# Reading a nanobody interface with a bacterial tRNA CCA-pyrophosphorylase

The target is a bacterial tRNA CCA-pyrophosphorylase, or possibly one domain of it, and the binder is a 113-residue nanobody. At the start, the nanobody has no reliably modelled position on the target. Every structure and binding effect here comes from computation, not measurement.

Target sequence: MAGHQLLGLGKRDEFLHGLCTPGVRGDGLSVMLWPQPEPTVEDTMTPAGAAPTQICGLSLDDFLVRMEEFHGHASPGVTMGGFMVDAAWRQLGDAPYLNAAVETVVCLPDAVQMLTPCTLGNGFLQVLDWGKFALTLYDRKSLQGARAWLDVSRLEDYPLVANWYLRRPENQAVEKDEVVRAILAGGHGLVRVRPVRMRAGLKDQDKVPTTACPACGEYHPQRQGTLCPACAGQAYYDL

Starting nanobody: EVQLVESGGGVVQPGGSLRLSCVASRISVRNSLIAWYRQTPGNQRDWLATIFFDGWTSYADSVKGRFTVSRDNAKNTVYLQMNSLRPEDTALYYCRDGLRGYWGQGTLVTVSS

Predicted starting complex, target first:
């Protein structure tokens, strides 16, 4: 049921096609009597035997295909991130100036970039290297946001997810596609979301003046000091 | 405040084609996830197709190969091209901003001889 790598061997069609359960009535002559739907997204909390689970408007099959195309392989972190993006967006609602923040460099930036127009390079995605598995979708102008994170109280009902999230030794022997399937089974029930108000100024740092580093001649932001970080001893490489 | 207006429905014979339009206001379809659904009386709305902000598309099995979703950013419009229509495609067709939950009012498609 997982992505391309997880489904490689021809199992993808068999598992994923059985998850769609459409309506059966085909009388279009009564359209004036049809109820107007409440303003809801594809709710993954539907009753048993009802509409299939979706992530950001994608069937689970199409989500897994898109994850394989974007991320390159099946990933528990990107799968979990998919539910987190979906939950945050459902909570946030209308956001004409959508932006995102993630609180880790691992997996969640890809979940945001594959499901939203927010990218690191276009400046609509901020990455905070805090190592916290959480993200926020927000409107840059209204500063209204929705922050999503994992519901730790529910993880113990899904031992494979708990072992993965908590980095327990048991996870080392488990294939990634098994963890992905466990995350899909837990779905939105694993995620907490709450409204938040964003603080101003999250993106202002790159607008400061630049200056030439006296040691290497390369330009860098003045706020970093006289030397660029590499010449100040923070280089990640040797020449 | 977001408005989605469907048009292009009508009566068509089996095997025929129609092109539906969904014109958006107060959102940009370039930065949205727009989906098409259809509904018959007494049933829930069935998802048909989605187009993502980057042009990536997804289709329900029931319409793959017959329906094509596309968009025109300059006209702020999403299209559903429906080919090889069957009597069971008779329904009220809606477009939706799939992440914000806004629905259009629908356009009726009737496939009959």
């Amino acid at each position: 049921m997982a992505g391309h790598q997880l489904l490689g061997l021809g199992k993808r069609d068999e598992f994923l096609h059985g998850l769609c359960t459409p309506g059966v009535r085909g009388d279009g002559l009564s359209v004036m009597l049809w109820p107007q739907p409440e303003p809801t997204v594809e709710d993954t909390m539907t009753p048993a035997g009802a509409a299939p689970t979706q992530i950001c408007g994608l069937s689970l099959d199409d989500f897994l295909v898109r994850m394989e195309e974007f991320h390159g392989h099946a990933s528990p972190g990107v799968t979990m991130g998919g539910f987190m993006v979906d939950a945050a967006w459902r909570q946030l609602g209308d956001a004409p100036y959508l932006n995102a923040a993630v609180e880790t460099v691992v997996c969640l930036p890809d979940a945001v970039q594959m499901l939203t127009p927010c990218t690191l390079g276009n400046g609509f995605l901020q990455v905070l290297d805090w190592g916290k598995f959480a993200l926020t979708l927000y409107d840059r102008k209204s500063l209204q946001g929705a922050r999503a994170w994992l519901d730790v109280s529910r993880l113990e009902d899904y031992p494979l997810v708990a072992n993965w999230y908590l980095r327990r030794p048991e996870n080392q022997a488990v294939e990634k596609d098994e963890v992905v399937r466990a995350i899909l089974a837990g779905g939105h029930g694993l995620v907490r979301v709450r409204p938040v108000r964003m603080r101003a100024g999250l993106k202002d740092q790159d607008k400061v003046p630049t200056t030439a580093c006296p040691a290497c001649g390369e330009y860098h932001p003045q706020r970093q000091g006289t030397l660029c970080p590499a010449c100040a001893g923070q280089a990640y490489y040797d020449l | 405040e977001v408005q989605l207006v469907e048009s292009g429905g009508g009566v068509v014979q089996p095997g025929g084609s129609l092109r539906l339009s969904c014109v958006a206001s107060r959102i940009s379809v370039r930065n949205s996830l727009i989906a098409w659904y259809r509904q018959t009386p007494g049933n829930q709305r069935d998802w048909l197709a989605t187009i993502f902000f980057d042009g990536w598309t997804s289709y329900a099995d029931s319409v793959k190969g017959r329906f094509t979703v596309s968009r025109d950013n300059a006209k702020n419009t999403v299209y559903l091209q429906m080919n090889s229509l069957r009597p069971e495609d008779t329904a009220l067709y809606y477009c939706r901003d799939g992440l914000r939950g806004y629905w259009g009012q629908g356009t009726l498609v009737t496939v009959s001889s």

Residues are numbered sequentially along each chain, not by an antibody scheme. Substitutions are always in the binder, and each mutant is compared with the parent, the best design so far.

## Across the three binding loops

Is binding lower or higher after F53→Y/D54→N?

Prediction: Lower. These CDR2 substitutions add a hydroxyl to an aromatic ring and neutralize the acid beside it. Neither parent nor mutant docks convincingly, so no contact explains the loss.

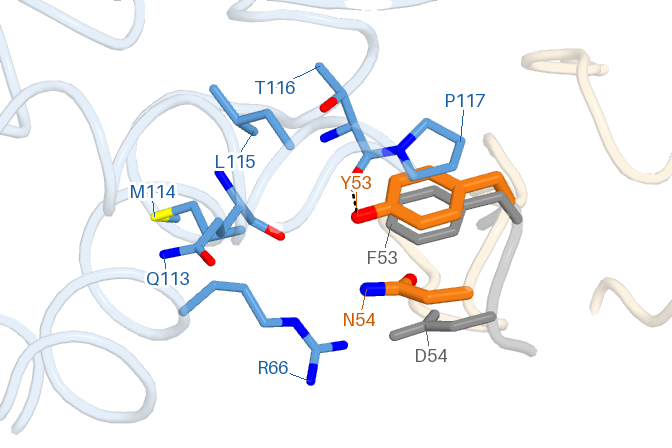
F53→Y/D54→N with target R66 and Q113 to P117; in the close-ups, old side chains are gray, new ones orange and target residues blue. Here and below, any dashes link polar atoms that lie close in one sampled model; the text goes by what most predictions agree on, which may be fewer bonds.

After F53→Y/D54→E, does the binder hold the target more or less avidly?

Prediction: Less avidly, it seems. Keeping the negative charge on a longer side chain does not rescue the pair. The shared tyrosine could be responsible, but it is never tested alone and the placement stays uncertain.

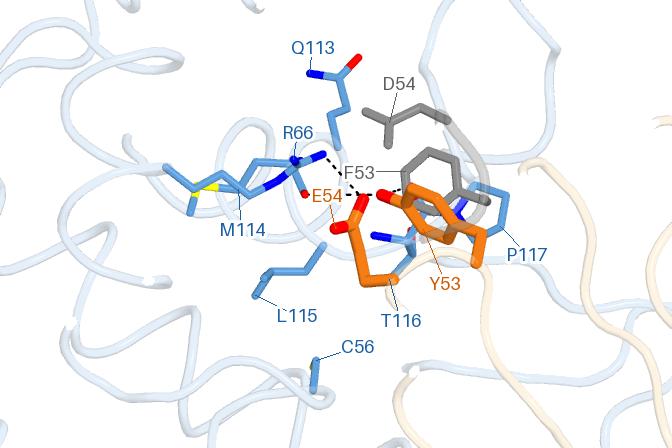
F53→Y/D54→E with target C56, R66 and Q113 to P117.

Tighter or looser binding after N31→V/R100→Y?

Prediction: Looser. CDR1 trades an amide for a branched hydrocarbon, and CDR3 a positive charge for a ring. The extra hydrophobic surface yields no dependable pose.

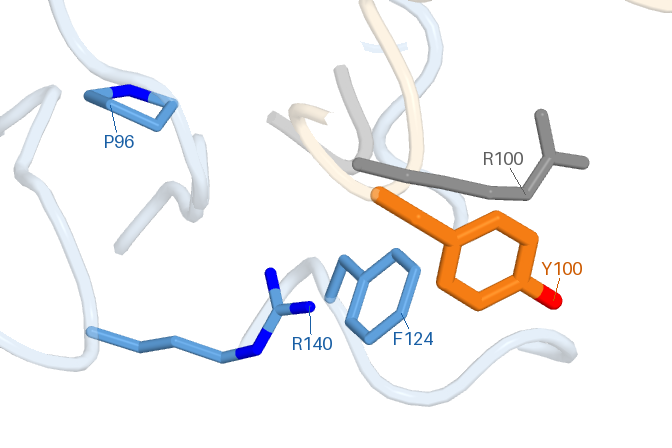
R100→Y with target P96, F124 and R140, the old binder overlaid on the new pose.

Would you expect D54→F/G98→D to keep, gain or lose binding?

Prediction: Likely to lose it. An acid leaves CDR2 and another replaces a flexible glycine in CDR3. With docking unresolved, their effects cannot be separated.

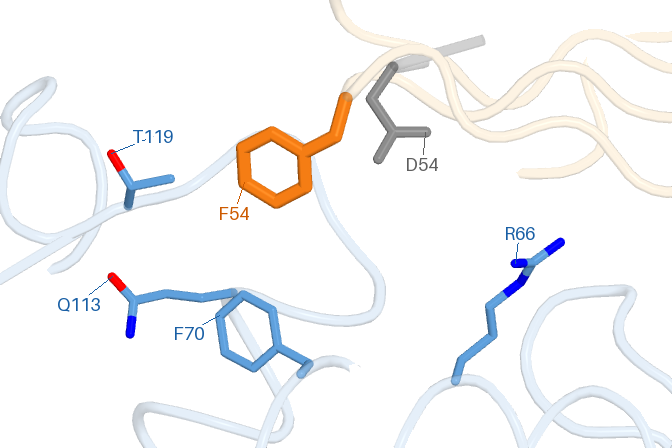
D54→F with target R66, F70, Q113 and T119.

Would N31→T/W56→G make this binder worse or better?

Prediction: Worse. Position 31 stays polar, while CDR2 loses a large ring and gains backbone freedom. Either could matter, and there are no trustworthy contacts to consult.

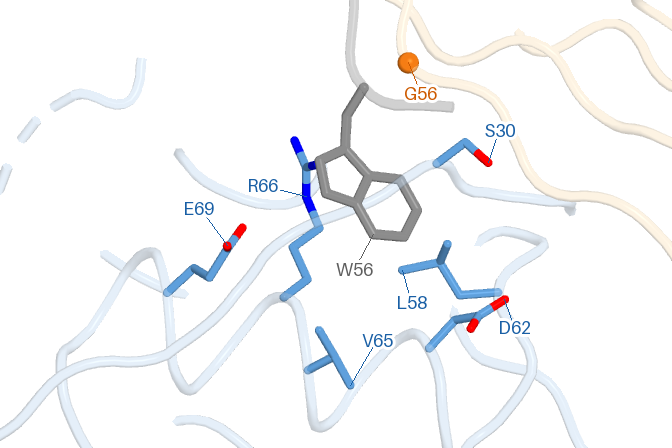
W56→G with target L58, D62, V65, R66 and E69.

Verdict on R96→H?

Prediction: Detrimental. A long, charged side chain at the base of CDR3 becomes a shorter, mostly neutral ring. The substitution stands alone, but without a settled pose the mechanism is unknown.

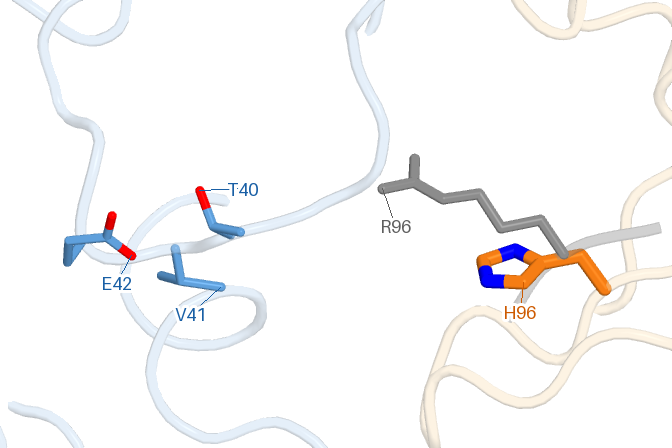
R96→H with target T40, V41 and E42.

Is binding lower or higher after S58→A/L99→Y?

Prediction: Lower. CDR2 gives up a hydroxyl that can form hydrogen bonds, and CDR3 takes on a bulkier side chain. The binder still finds no definite site.

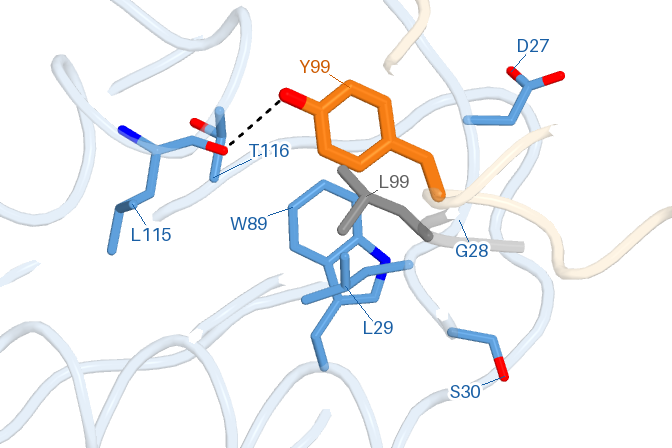
L99→Y with target D27 to S30, W89, L115 and T116, the old binder overlaid on the new pose.

After W56→G/R100→S, is binding more or less avid?

Prediction: Less avid, it seems. Two large side chains shrink, and the pose remains doubtful. Both mutants lacking binder W56 fare worse, which hints that the ring is useful, though each carries a second substitution.

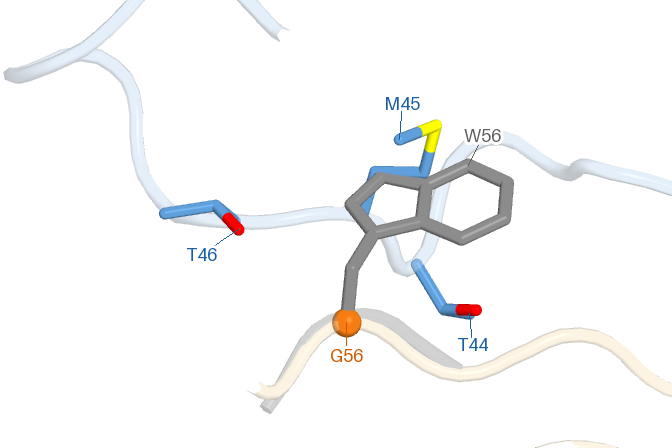
W56→G with target T44, M45 and T46, the old binder overlaid on the new pose.

Tighter or looser after N31→I/R96→L?

Prediction: Looser. A polar and a charged residue both become hydrocarbons. Such side chains generally pay off when buried against a matching surface, and no reliable fit emerges here.

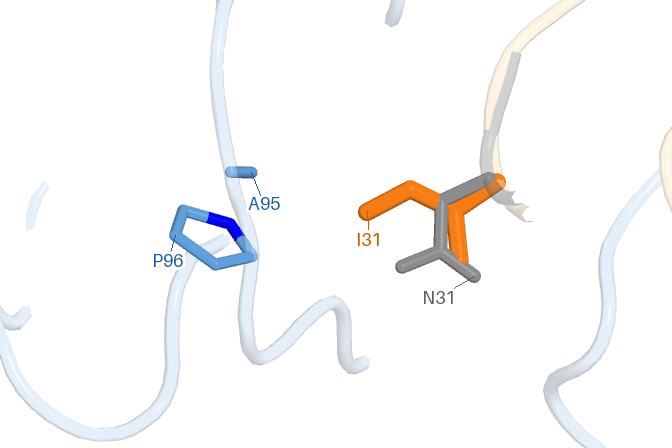
N31→I with target A95 and P96, the old binder overlaid on the new pose.

Should D54→G keep, gain or lose binding?

Prediction: Likely to lose it. This isolates binder position 54, removing the carboxylate and freeing the backbone. Every mutant replacing this aspartate fares worse, suggesting it is worth keeping, although these uncertain poses cannot say why.

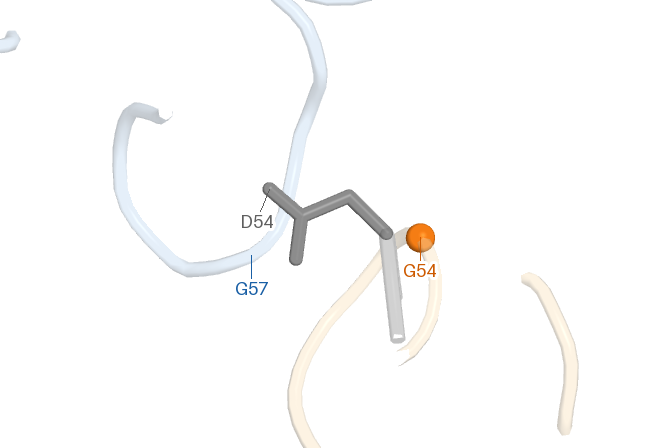
D54→G with target G57, the old binder overlaid on the new pose.

Would S58→G make the binder worse or better?

Prediction: Worse. Like the earlier alanine, glycine lacks the serine hydroxyl. That shared loss is a plausible cause, but no firm contacts confirm it.

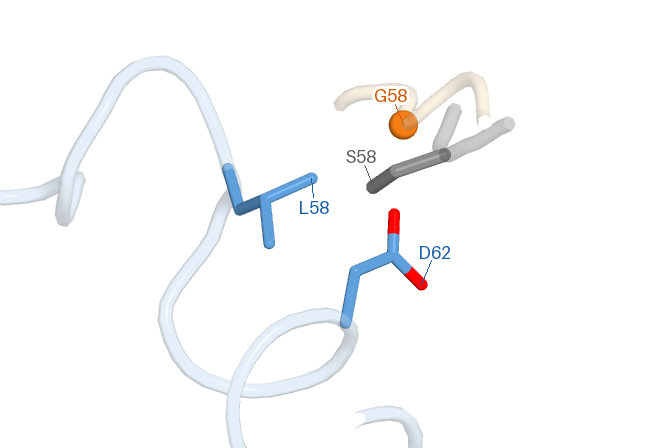
S58→G with target L58 and D62.

## The CDR1 loop

Verdict on I27→Q?

Prediction: Beneficial. The binder now takes up a credible pose, yet its new glutamine makes no lasting contact with the target. The effect may be indirect, perhaps through the shape of CDR1 or the removal of an exposed hydrophobic group. I27→Q is carried forward as the new parent.

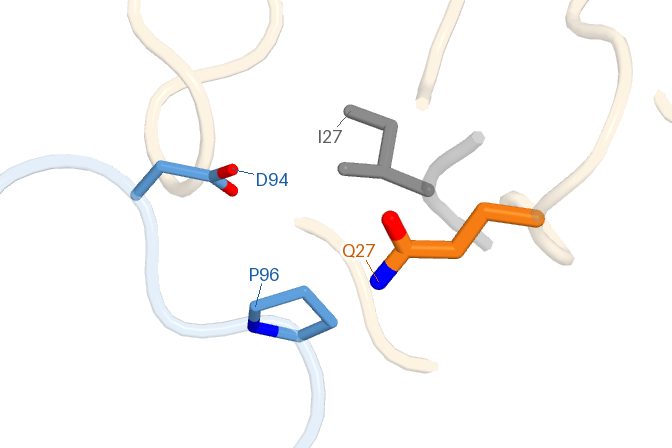
I27→Q with target D94 and P96.

Is binding lower or higher after N31→M?

Prediction: Lower. The parent's N31 only grazes target P117, and with the longer, nonpolar methionine the pose becomes uncertain again. So faint a contact hardly explains the loss. The parent keeps its asparagine.

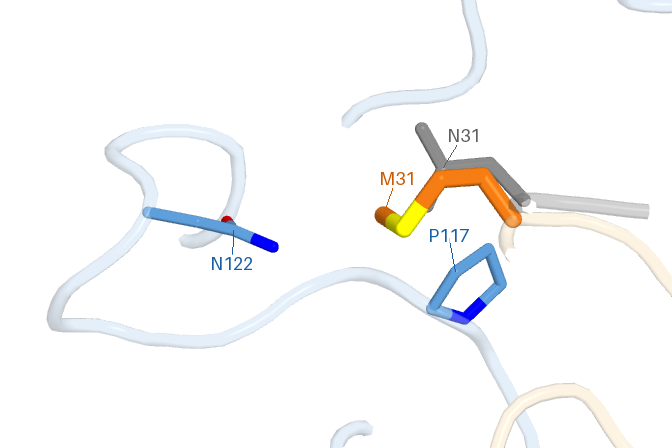
N31→M with target P117 and N122.

## Where CDR2 and CDR3 meet the target

After F53→P/G98→N, is binding more or less avid?

Prediction: Much less avid, it seems. In the parent, binder F53 rests on the target loop at T116 and P117, while binder G98 just brushes target W89. The mutant has no dependable pose. Proline removes the aromatic surface and constrains the backbone, a plausible cause, but the asparagine may share the blame.

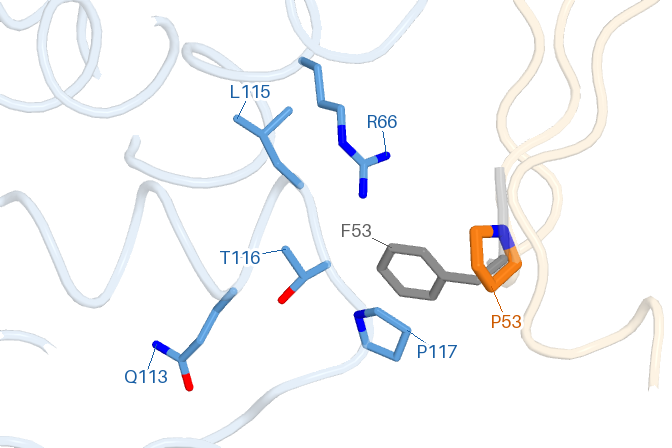
F53→P with target R66, Q113 and L115 to P117, the mutant overlaid on the earlier design's pose.

Tighter or looser after F52→L/G98→Y?

Prediction: Much tighter. Binder F52 lies against target L58, R66 and L115; the smaller leucine keeps L58 and R66 but lets go of L115. Where glycine merely skimmed target W89, binder Y98 packs against target Q54, C56, G57 and R90 and forms hydrogen bonds with target D86 and R90. The pose shifts, and binder T50 comes to rest on target G57.

Tyrosine suits a site like this, offering a flat ring to the loop and a hydroxyl to the charged helix residues. It is the likelier source of the gain, though leucine may help the binder settle and neither is tested alone. Both join the parent.

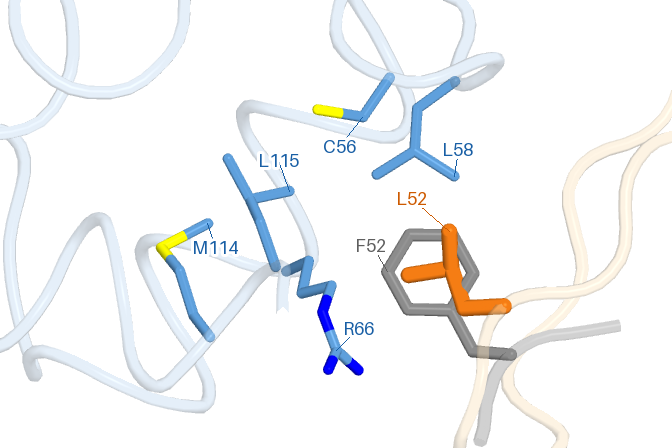
F52→L with target C56, L58, R66, M114 and L115.

## The flanks of the interface

Would you expect N31→M/Y59→F to keep, gain or lose binding?

Prediction: Likely to gain it. Binder N31, in only glancing contact with target W89 and P96, becomes a methionine that packs against target P117, a natural nonpolar partner. Binder Y59 scarcely reaches target D62, whereas F59 forms a backbone hydrogen bond with it. The pose moves again: binder framework residue K64 gains a salt bridge to target D62, and binder W56 loses its packing against target V65.

A backbone bond needs no particular side chain, so phenylalanine's role may be indirect. Recall too that N31→M alone was predicted to hurt an earlier parent. Its value may depend on the pose, or Y59→F may supply the gain. Both are carried forward.

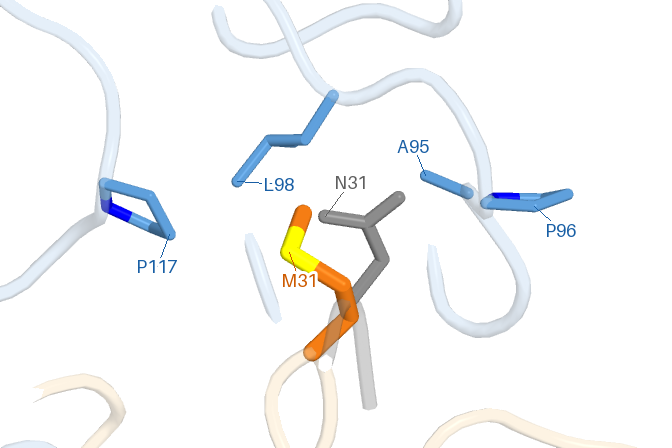
N31→M with target A95, P96, L98 and P117.

Would R96→K make the binder worse or better?

Prediction: Neither better nor worse. Binder R96 makes only marginal contact with target D43, and lysine keeps the charge without any persistent contact. The pose shifts, but the arginine appears to contribute little directly. The parent is retained.

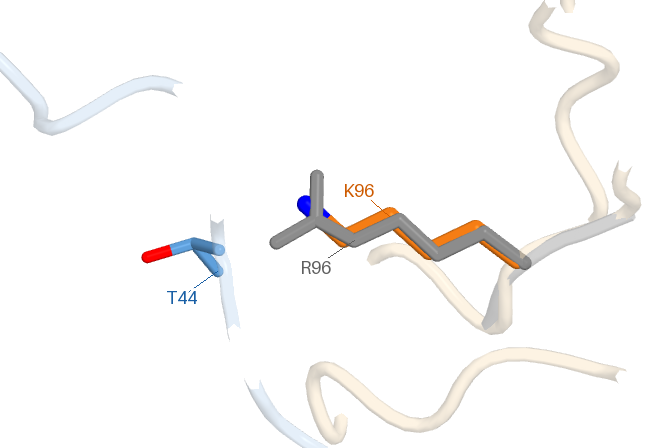
R96→K with target T44, the old binder overlaid on the new pose.

## What the target wants

The best design carries I27→Q/N31→M/F52→L/Y59→F/G98→Y. It is predicted to bind far better than the start, with a confidently modelled interface.

Final nanobody: EVQLVESGGGVVQPGGSLRLSCVASRQSVRMSLIAWYRQTPGNQRDWLATILFDGWTSFADSVKGRFTVSRDNAKNTVYLQMNSLRPEDTALYYCRDYLRGYWGQGTLVTVSS

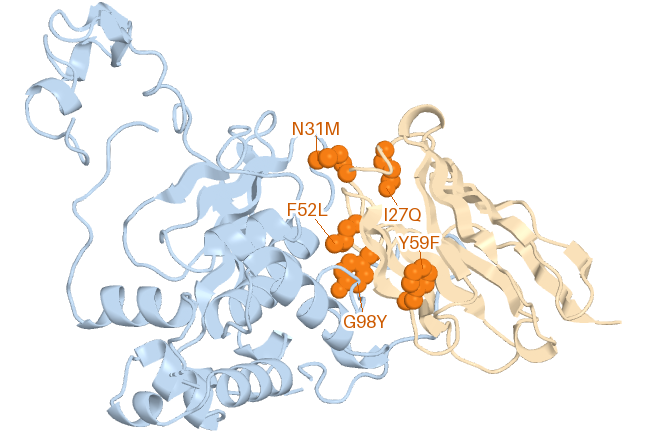
The whole final complex, with the target pale blue, the binder pale orange and side chains that differ from the start as orange spheres.

The predictions favor a CDR2 that pairs nonpolar packing with well-placed polar groups. Binder L52 and W56 cover target L58 and R66, and the tryptophan also forms a hydrogen bond with target E69. Binder D54 supplies an acid for a salt bridge to target R66. Target D62 is met by binder S58, the backbone of F59 and the positive charge of K64, while binder T50 and S58 form hydrogen bonds with the target backbone at G57 and S59.

The target loop from L115 to P117 takes hydrophobic side chains, with binder F53 along it and M31 on the proline. In CDR3, the predictions favor tyrosine at position 98, packed between target C56, G57 and R90 and hydrogen-bonded to target D86. Around it, binder L33 and L99 cover target W89, binder W47 lies on target Q54 and S59, and binder R100 rests on target G93. Away from the contacts, glutamine is preferred to isoleucine at binder position 27, and either arginine or lysine serves at 96.

The predictions discourage glycine at binder positions 54 and 58 and histidine at 96, although these were tested only before the binder had a settled pose. Proline at 53 and loss of the tryptophan at 56 also look unfavorable, on evidence from paired substitutions alone.